# Mutating a minibinder against a Deinococcus peptidoglycan-binding protein

Target sequence (possibly one domain of the protein): MTTLDPAALPLPTPEHVRLGTAAFAAQGQVTECAIQNLLRAFPGNTVTADILLKVVVINQIYSTGILAVQPVAERIQAADIDAALQAGDPDVVHRIDRLQFVTAAGKVIDRSIYSFATKYCAHHQPRHYPIYDGIISAKLLAYQKRDGFTRPFSDADLRTYATFKTVMLAFQAQYGLTACSLRDIDQFLWVLGKGQLPDAPAAPPAPLRYP

Starting minibinder, 66 residues: MNLKNISKERLYRIADFLVKEAIKNGHPPDEVEKLGDKFIALADEDEPDNDRLVDAFDRLVALLKR

Backbone model:
């Protein structure tokens, strides 16, 4: 199976998105089922030990690079996120996107874990929370540079979650992808940026919206 | 990842979940349980070696990735 160059920007059609979600599932189906089982067993975020299990598994599977996983679990417990997650409040991501603590030696740690935070929220409420990471951001910026599909934005803007979700919704609307979820679109963008999207037949020319 | 500072009880819960999930996914139980036992043995050391703990954890998680 030939795949597109990681720098390629195919027209984002429903067929390309479907190919992206299929390619994502082919390499990650077992992983996604394991995370779903984990979240089914431990849906709440009130018990630190349960949260820690979710943090270590998600961190390892997504390679999000968190070293101090126990302070992250403690932050999530303290942030009281369950009602906001259920409501789909985009600001909940920012309750848990900073790793802040003081080590036993007195060292102050303050690091962004934004990509991890979006993944944590996405697995709890996938209908509300698309995933941000650097690969997805690079693709959104490239499509914006070529097509101007929404108001100008930078990668820094995408680190405000409400703005990131607005940009993802604009991408969905502009390319006629309302039949695809925002999670489908984030998987398409990720697979494309990894050079793993299968080379598909060219879409028909106009009209812009495809069946 | 810093696993050595996590309590043994919590590390056991992590191992238990990963072993059960790998078996559900069709991996041979005897091989999976050996990996789980290795992780537990490393967690039980008086001064756990974090690199070895993380390596054993990675081997368990790899079974969830196929």
């Amino acid at each position: 199976m030939t795949t597109l160059d990681p720098a390629a920007l195919p027209l984002p059609t429903p067929e390309h998105v479907r190919l992206g979600t299929a390619a994502f599932a082919a390499q990650g189906q077992v992983t996604e089922c394991a995370i779903q089982n984990l979240l089914r067993a431990f849906p709440g975020n009130t018990v630190t030990a349960d949260i820690l299990l979710k943090v270590v598994v998600i961190n390892q599977i997504y390679s999000t690079g968190i070293l101090a996983v126990q302070p992250v679990a403690e932050r999530i417990q303290a942030a009281d996120i369950d009602a906001a997650l259920q409501a789909g409040d985009p600001d909940v991501v920012h309750r848990i996107d900073r790793l802040q603590f003081v080590t036993a030696a007195g060292k102050v740690i303050d690091r962004s874990i934004y990509s991890f935070a979006t993944k944590y929220c996405a697995h709890h409420q996938p209908r509300h929370y698309p995933i941000y990471d650097g690969i997805i951001s690079a693709k959104l910026l490239a499509y914006q540079k070529r097509d101007g599909f929404t108001r100008p934005f930078s990668d820094a803007d995408l680190r405000t979650y409400a703005t990131f979700k607005t940009v993802m919704l604009a991408f969905q609307a502009q390319y006629g992808l309302t039949a695809c979820s925002l999670r489908d679109i984030d998987q398409f963008l990720w697979v494309l940026g990894k050079g793993q999207l299968p080379d598909a037949p060219a879409a028909p020319p106009a009209p812009l919206r495809y069946p | 990842m810093n696993l050595k500072n996590i309590s043994k009880e919590r590390l056991y819960r992590i191992a238990d979940f990963l072993v059960k999930e790998a078996i559900k996914n069709g991996h041979p139980p005897d091989e999976v349980e050996k990996l789980g036992d290795k992780f537990i043995a490393l967690a039980d050391e008086d001064e756990p070696d974090n690199d070895r703990l993380v390596d054993a954890f990675d081997r368990l998680v790899a079974l969830l990735k196929r």

The site on the target was mostly helical. It offered a hydrophobic surface, including L38, F42, L52, L53, V56, V57 and I61, along with polar residues such as T31, N37, D50 and Q60. The binder met it with its N-terminal loop, helix 1 and helix 3.

All structures and outcomes here are computed predictions, plausible but untested by experiment. Each variant carried one mutation and was compared with the template, the best design up to that point.

## R13Y

R13Y, in helix 1, was inferior to the starting design by the score. The arginine had rested against target A49 and formed a salt bridge with D50. Tyrosine replaced a flexible, charged chain with a neutral ring that may have fitted poorly, but the variant could not be placed reliably on the target.

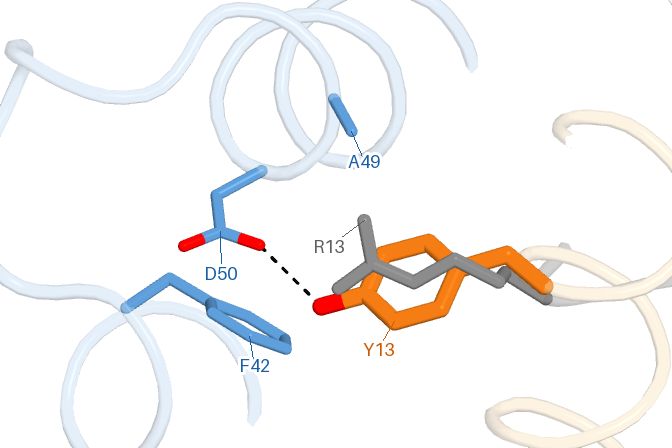
R13Y, with the old side chain in gray, the new one in orange, and target F42, A49 and D50 in blue. Here and below, any dashes link polar atoms that lie close in one sampled model; the discussion ignores those that don't recur across predictions.

## F57I

In helix 3, F57I left the score about level, and the template stayed. Phenylalanine had lain against target V56 and Q60, whereas isoleucine only grazed V56. A smaller hydrophobic residue apparently sufficed despite the reduced contact.

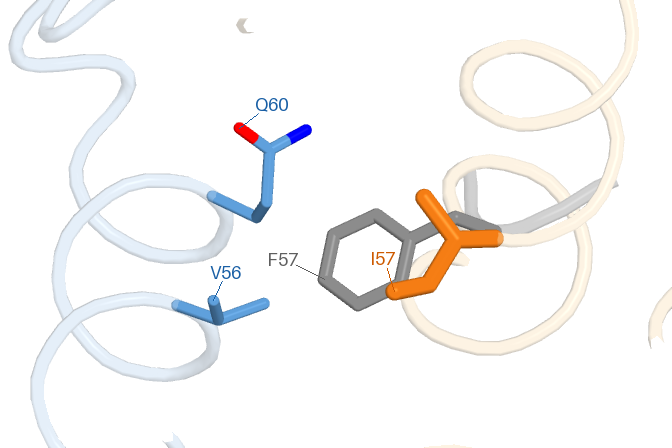
F57I beside target V56 and Q60.

## L18G

The score placed L18G, in helix 1, far below the template. Leucine had made only a glancing contact with target V57, and the variant had no dependable pose. So small a contact hardly explained the loss. More likely, leucine supported the binder's own fold, which glycine would weaken by leaving a cavity and loosening the helix.

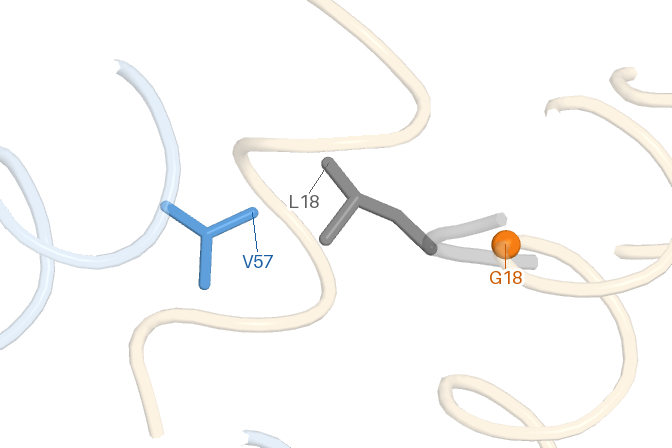
L18G near target V57.

## E21D

Shortening a helix 1 side chain with E21D gave an inferior score. Glutamate had both packed against target N37 and hydrogen-bonded to it. Aspartate kept the charge but, being one methylene shorter, may have failed to reach; its pose was too uncertain to confirm this.

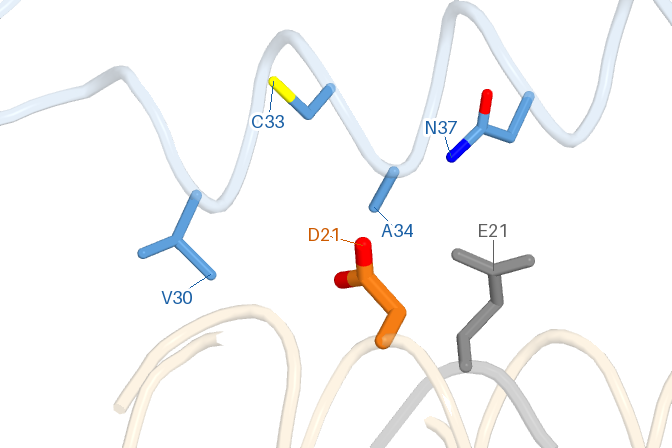
E21D with target V30, C33, A34 and N37.

## L18K

L18K was far inferior by the score. Where leucine had brushed target V57, no trustworthy arrangement emerged for lysine. Since lysine suits helices well, the results for lysine and glycine together suggested a need for hydrophobic bulk, probably within the binder itself.

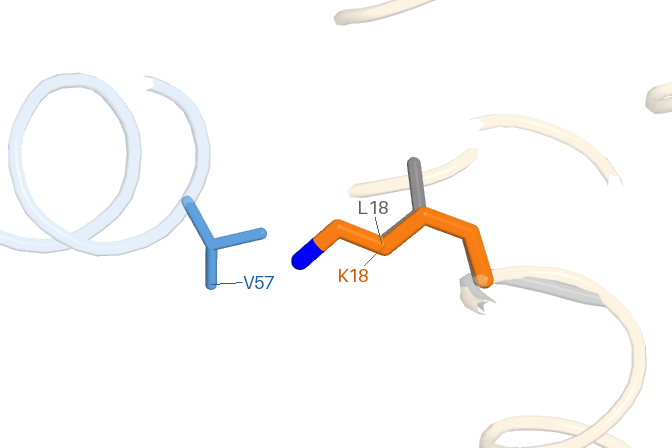
L18K laid onto the template's pose, near target V57.

## R10K

The conservative helix 1 mutation R10K proved inferior by the score. Arginine had packed against target A49 and L52, while the lysine variant's placement was unresolved. Positive charge alone seemed insufficient, perhaps because arginine's length and flat guanidinium group also mattered.

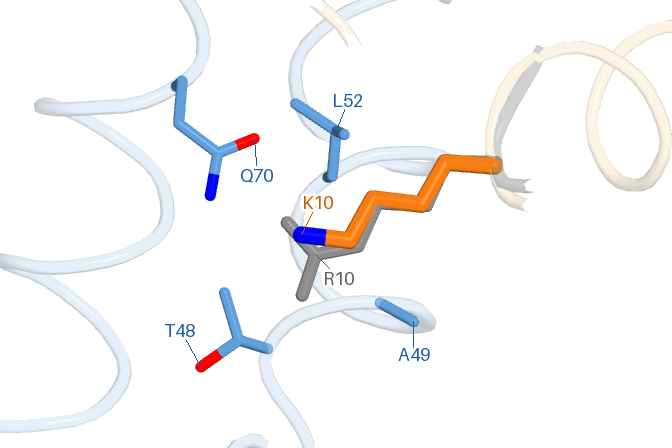
R10K with target T48, A49, L52 and Q70.

## K24R

K24R, further along helix 1, was superior by the score and became the template. Lysine had made no consistent contact with the target. Arginine just reached target N37, and binder E21 gained packing against target A34. The longer side chain may have helped settle this end of the helix onto the site.

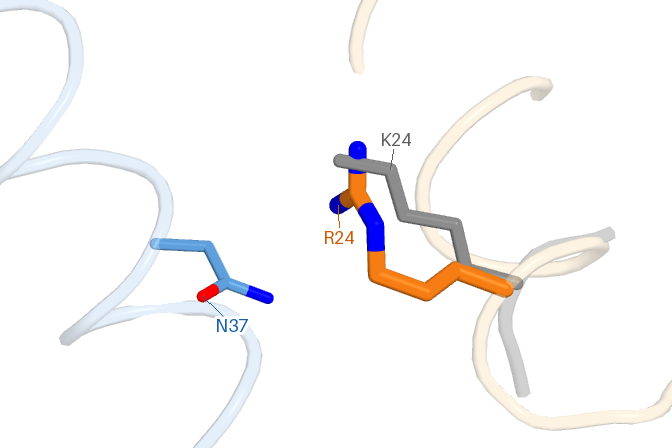
K24R beside target N37.

## D58L

With D58L in helix 3, the variant scored as superior, and the mutation was carried forward alongside K24R. Aspartate's hydrogen bond to target Q60 gave way to a light touch of leucine on V56, and the binder shifted its pose.

The N-terminal loop changed partners as well. Binder M1 traded target Q60 for L52, and binder I6 gained target A49. Binder N2 lost its backbone hydrogen bond to target L67 and formed one to Q70, while binder N5 lost its own to Q70. The benefit may have come from a nonpolar residue beside target V56, from the wider rearrangement, or both.

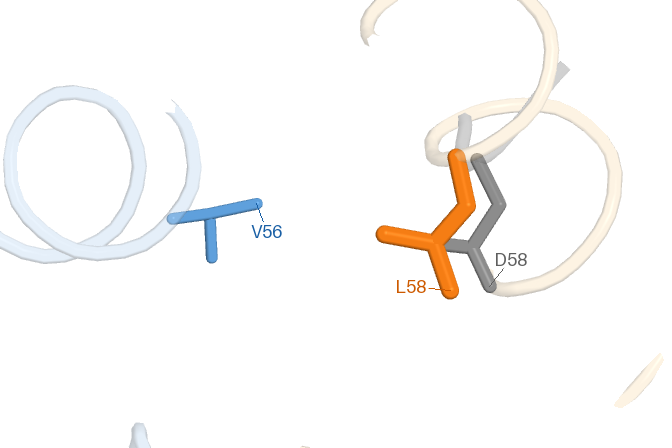
D58L near target V56, with the old binder laid onto the new pose.

## L58Q

L58Q was inferior to the new template by the score. Leucine's slight contact with target V56 disappeared, and glutamine found no lasting partner. Leucine had now outscored both a charged and a neutral polar residue, suggesting that hydrophobic character mattered beyond simply removing a charge.

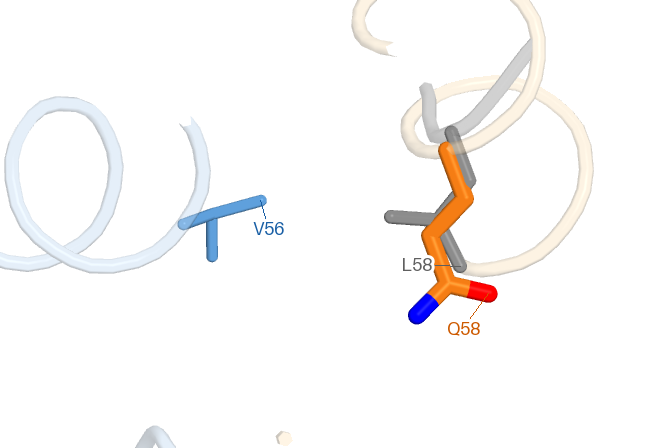
L58Q beside target V56.

## R13V

R13V made little difference to the score and was not retained. In this template, arginine hydrogen-bonded to the backbone of target A41 and leaned on F42. Valine kept only the F42 contact, and binder R10 lost its packing against target V47. The hydrogen bond therefore looked dispensable when a compact side chain still covered the ring.

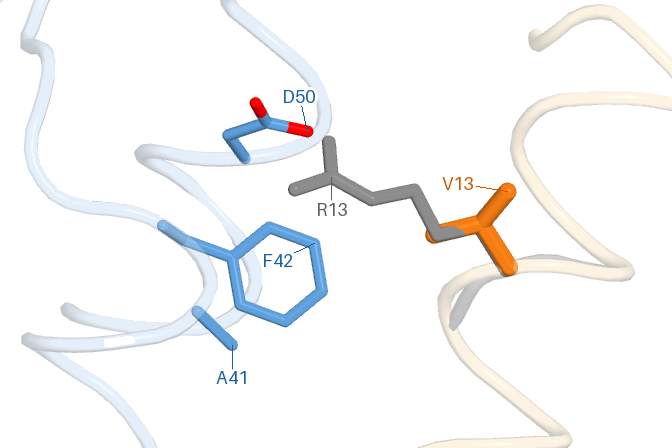
R13V with target A41, F42 and D50.

## I6M

In the N-terminal loop, I6M gave a far inferior score. Methionine preserved isoleucine's contact with target A49 and added L52, but binder I14 lost its packing against target F42. The longer, more flexible chain may have disturbed the seating of helix 1, although the contacts did not clearly explain so large a drop.

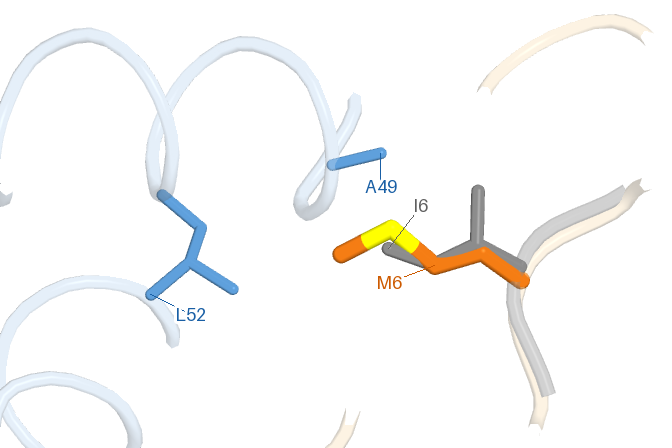
I6M near target A49 and L52.

## F17V

F17V, in helix 1, was superior by the score and joined K24R and D58L in the template. Phenylalanine had contacted target N37, L38, A41 and F42, of which valine kept N37 and L38. Elsewhere, binder I6, R13 and L64 gained packing against target L53, A41 and A34, respectively. Binder M1 lost target L52, binder R10 lost V47, and binder N2 lost its hydrogen bond to Q70. A smaller side chain plausibly let neighboring parts of the binder sit closer to the target.

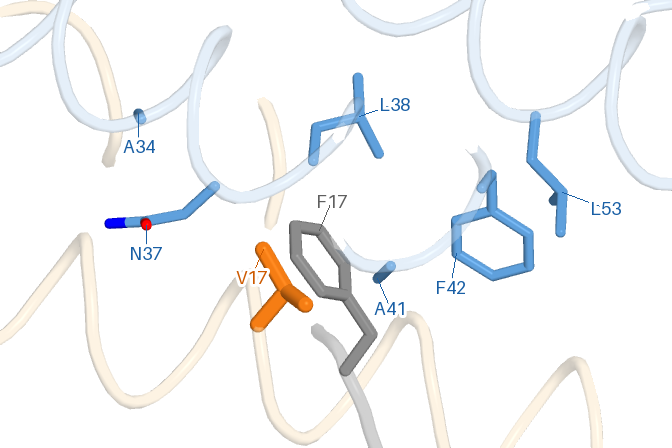
F17V among target A34, N37, L38, A41, F42 and L53.

## R13Y on the V17 template

On this template, R13Y was far inferior by the score. Arginine had packed against target A41 and F42 and hydrogen-bonded to the A41 backbone; the tyrosine variant yielded no reliable pose. Given the earlier tolerance of valine, the bulky ring was a likelier cause than the missing charge.

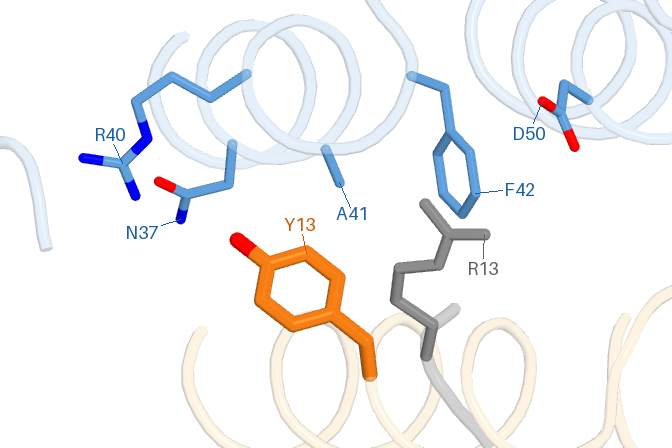
R13Y with target N37, R40, A41, F42 and D50.

## I14M

The helix 1 variant I14M scored as inferior. Isoleucine had rested on target F42 and L53, while methionine kept L53 but exchanged F42 for A49. Binder I6, R10 and R13 lost packing against target L53, D50 and A41, respectively, though binder M1 gained L52 and binder L64 gained V57. Isoleucine's branched shape seemed the better fit for this hydrophobic patch.

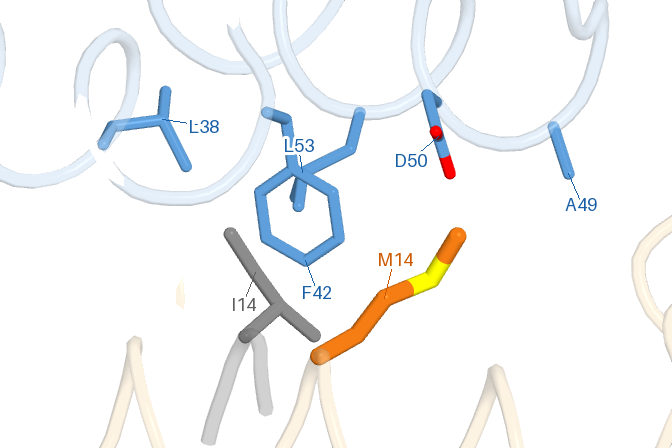
I14M among target L38, F42, A49, D50 and L53.

## R10Q

By the score, R10Q was far inferior. Arginine by now packed against target F42 and D50 and formed a salt bridge with D50. Shorter, neutral glutamine could not supply that ion pair, and its variant's pose was uncertain. Together with the earlier lysine result, this suggested a need for arginine's reach and shape, probably along with its charge.

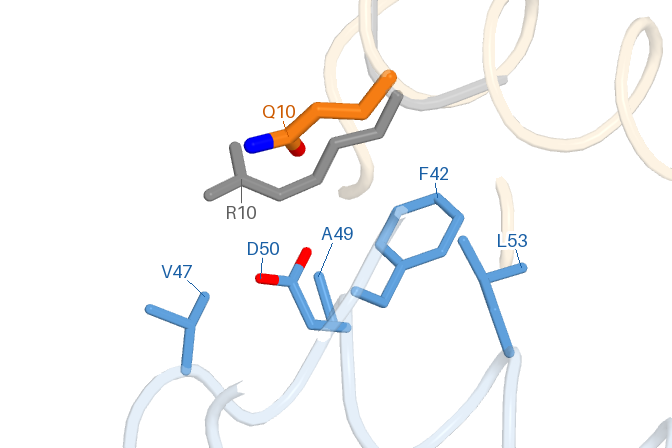
R10Q laid onto the template's pose, with target F42, V47, A49, D50 and L53.

## L3I

L3I, in the N-terminal loop, scored on a par with the template and was not adopted. Leucine had skimmed target L52 and L53, and isoleucine skimmed only L52. This marginal contact appeared insensitive to the change in branching.

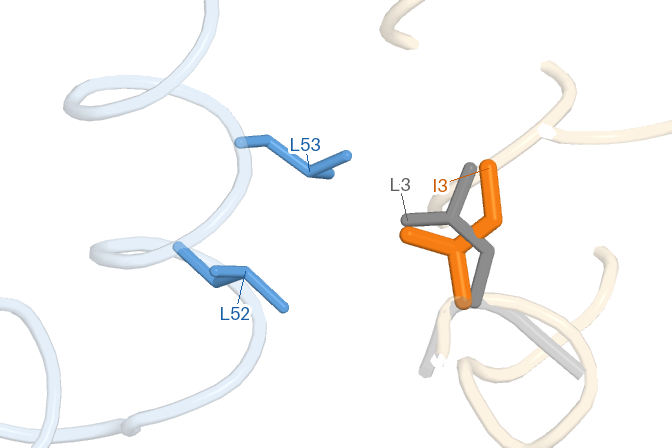
L3I near target L52 and L53.

## The resulting design and what the target favors

The best design combined F17V, K24R and D58L. It was far superior to the start by the score, and its interface was predicted with confidence.

Final sequence: MNLKNISKERLYRIADVLVKEAIRNGHPPDEVEKLGDKFIALADEDEPDNDRLVDAFLRLVALLKR

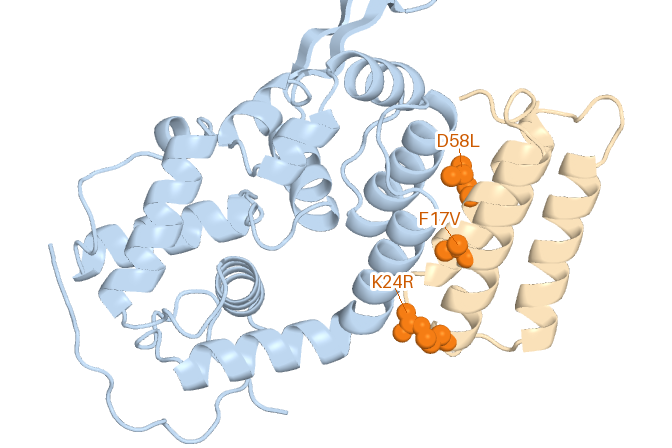
The final complex, with the target in pale blue, the binder in pale orange, and the side chains changed by F17V, K24R and D58L as orange spheres.

Along helix 1, the predictions favored arginine at position 10 to pair with target D50, isoleucine at 14 against target F42 and L53, and compact valine at 17 against target N37 and L38. Position 13 accepted arginine or valine beside target F42. Near target N37, they favored the longer side chains, glutamate at 21 and arginine at 24.

On helix 3, hydrophobic F57, V61 and L64 covered the target surface from L53 to I61, with isoleucine tolerated at 57 and leucine preferred at 58. Binder M1 and I6 added nonpolar packing from the loop. Binder N25 against target V30, and hydrogen bonds from binder L64 and K65 to target T31 and S63, completed the modelled interface but were not tested by mutation.

The predictions argued against tyrosine at 13, methionine at 6 or 14, shorter side chains at 10 or 21, and polar residues at 58. They also strongly favored keeping binder L18, even though it scarcely met the target.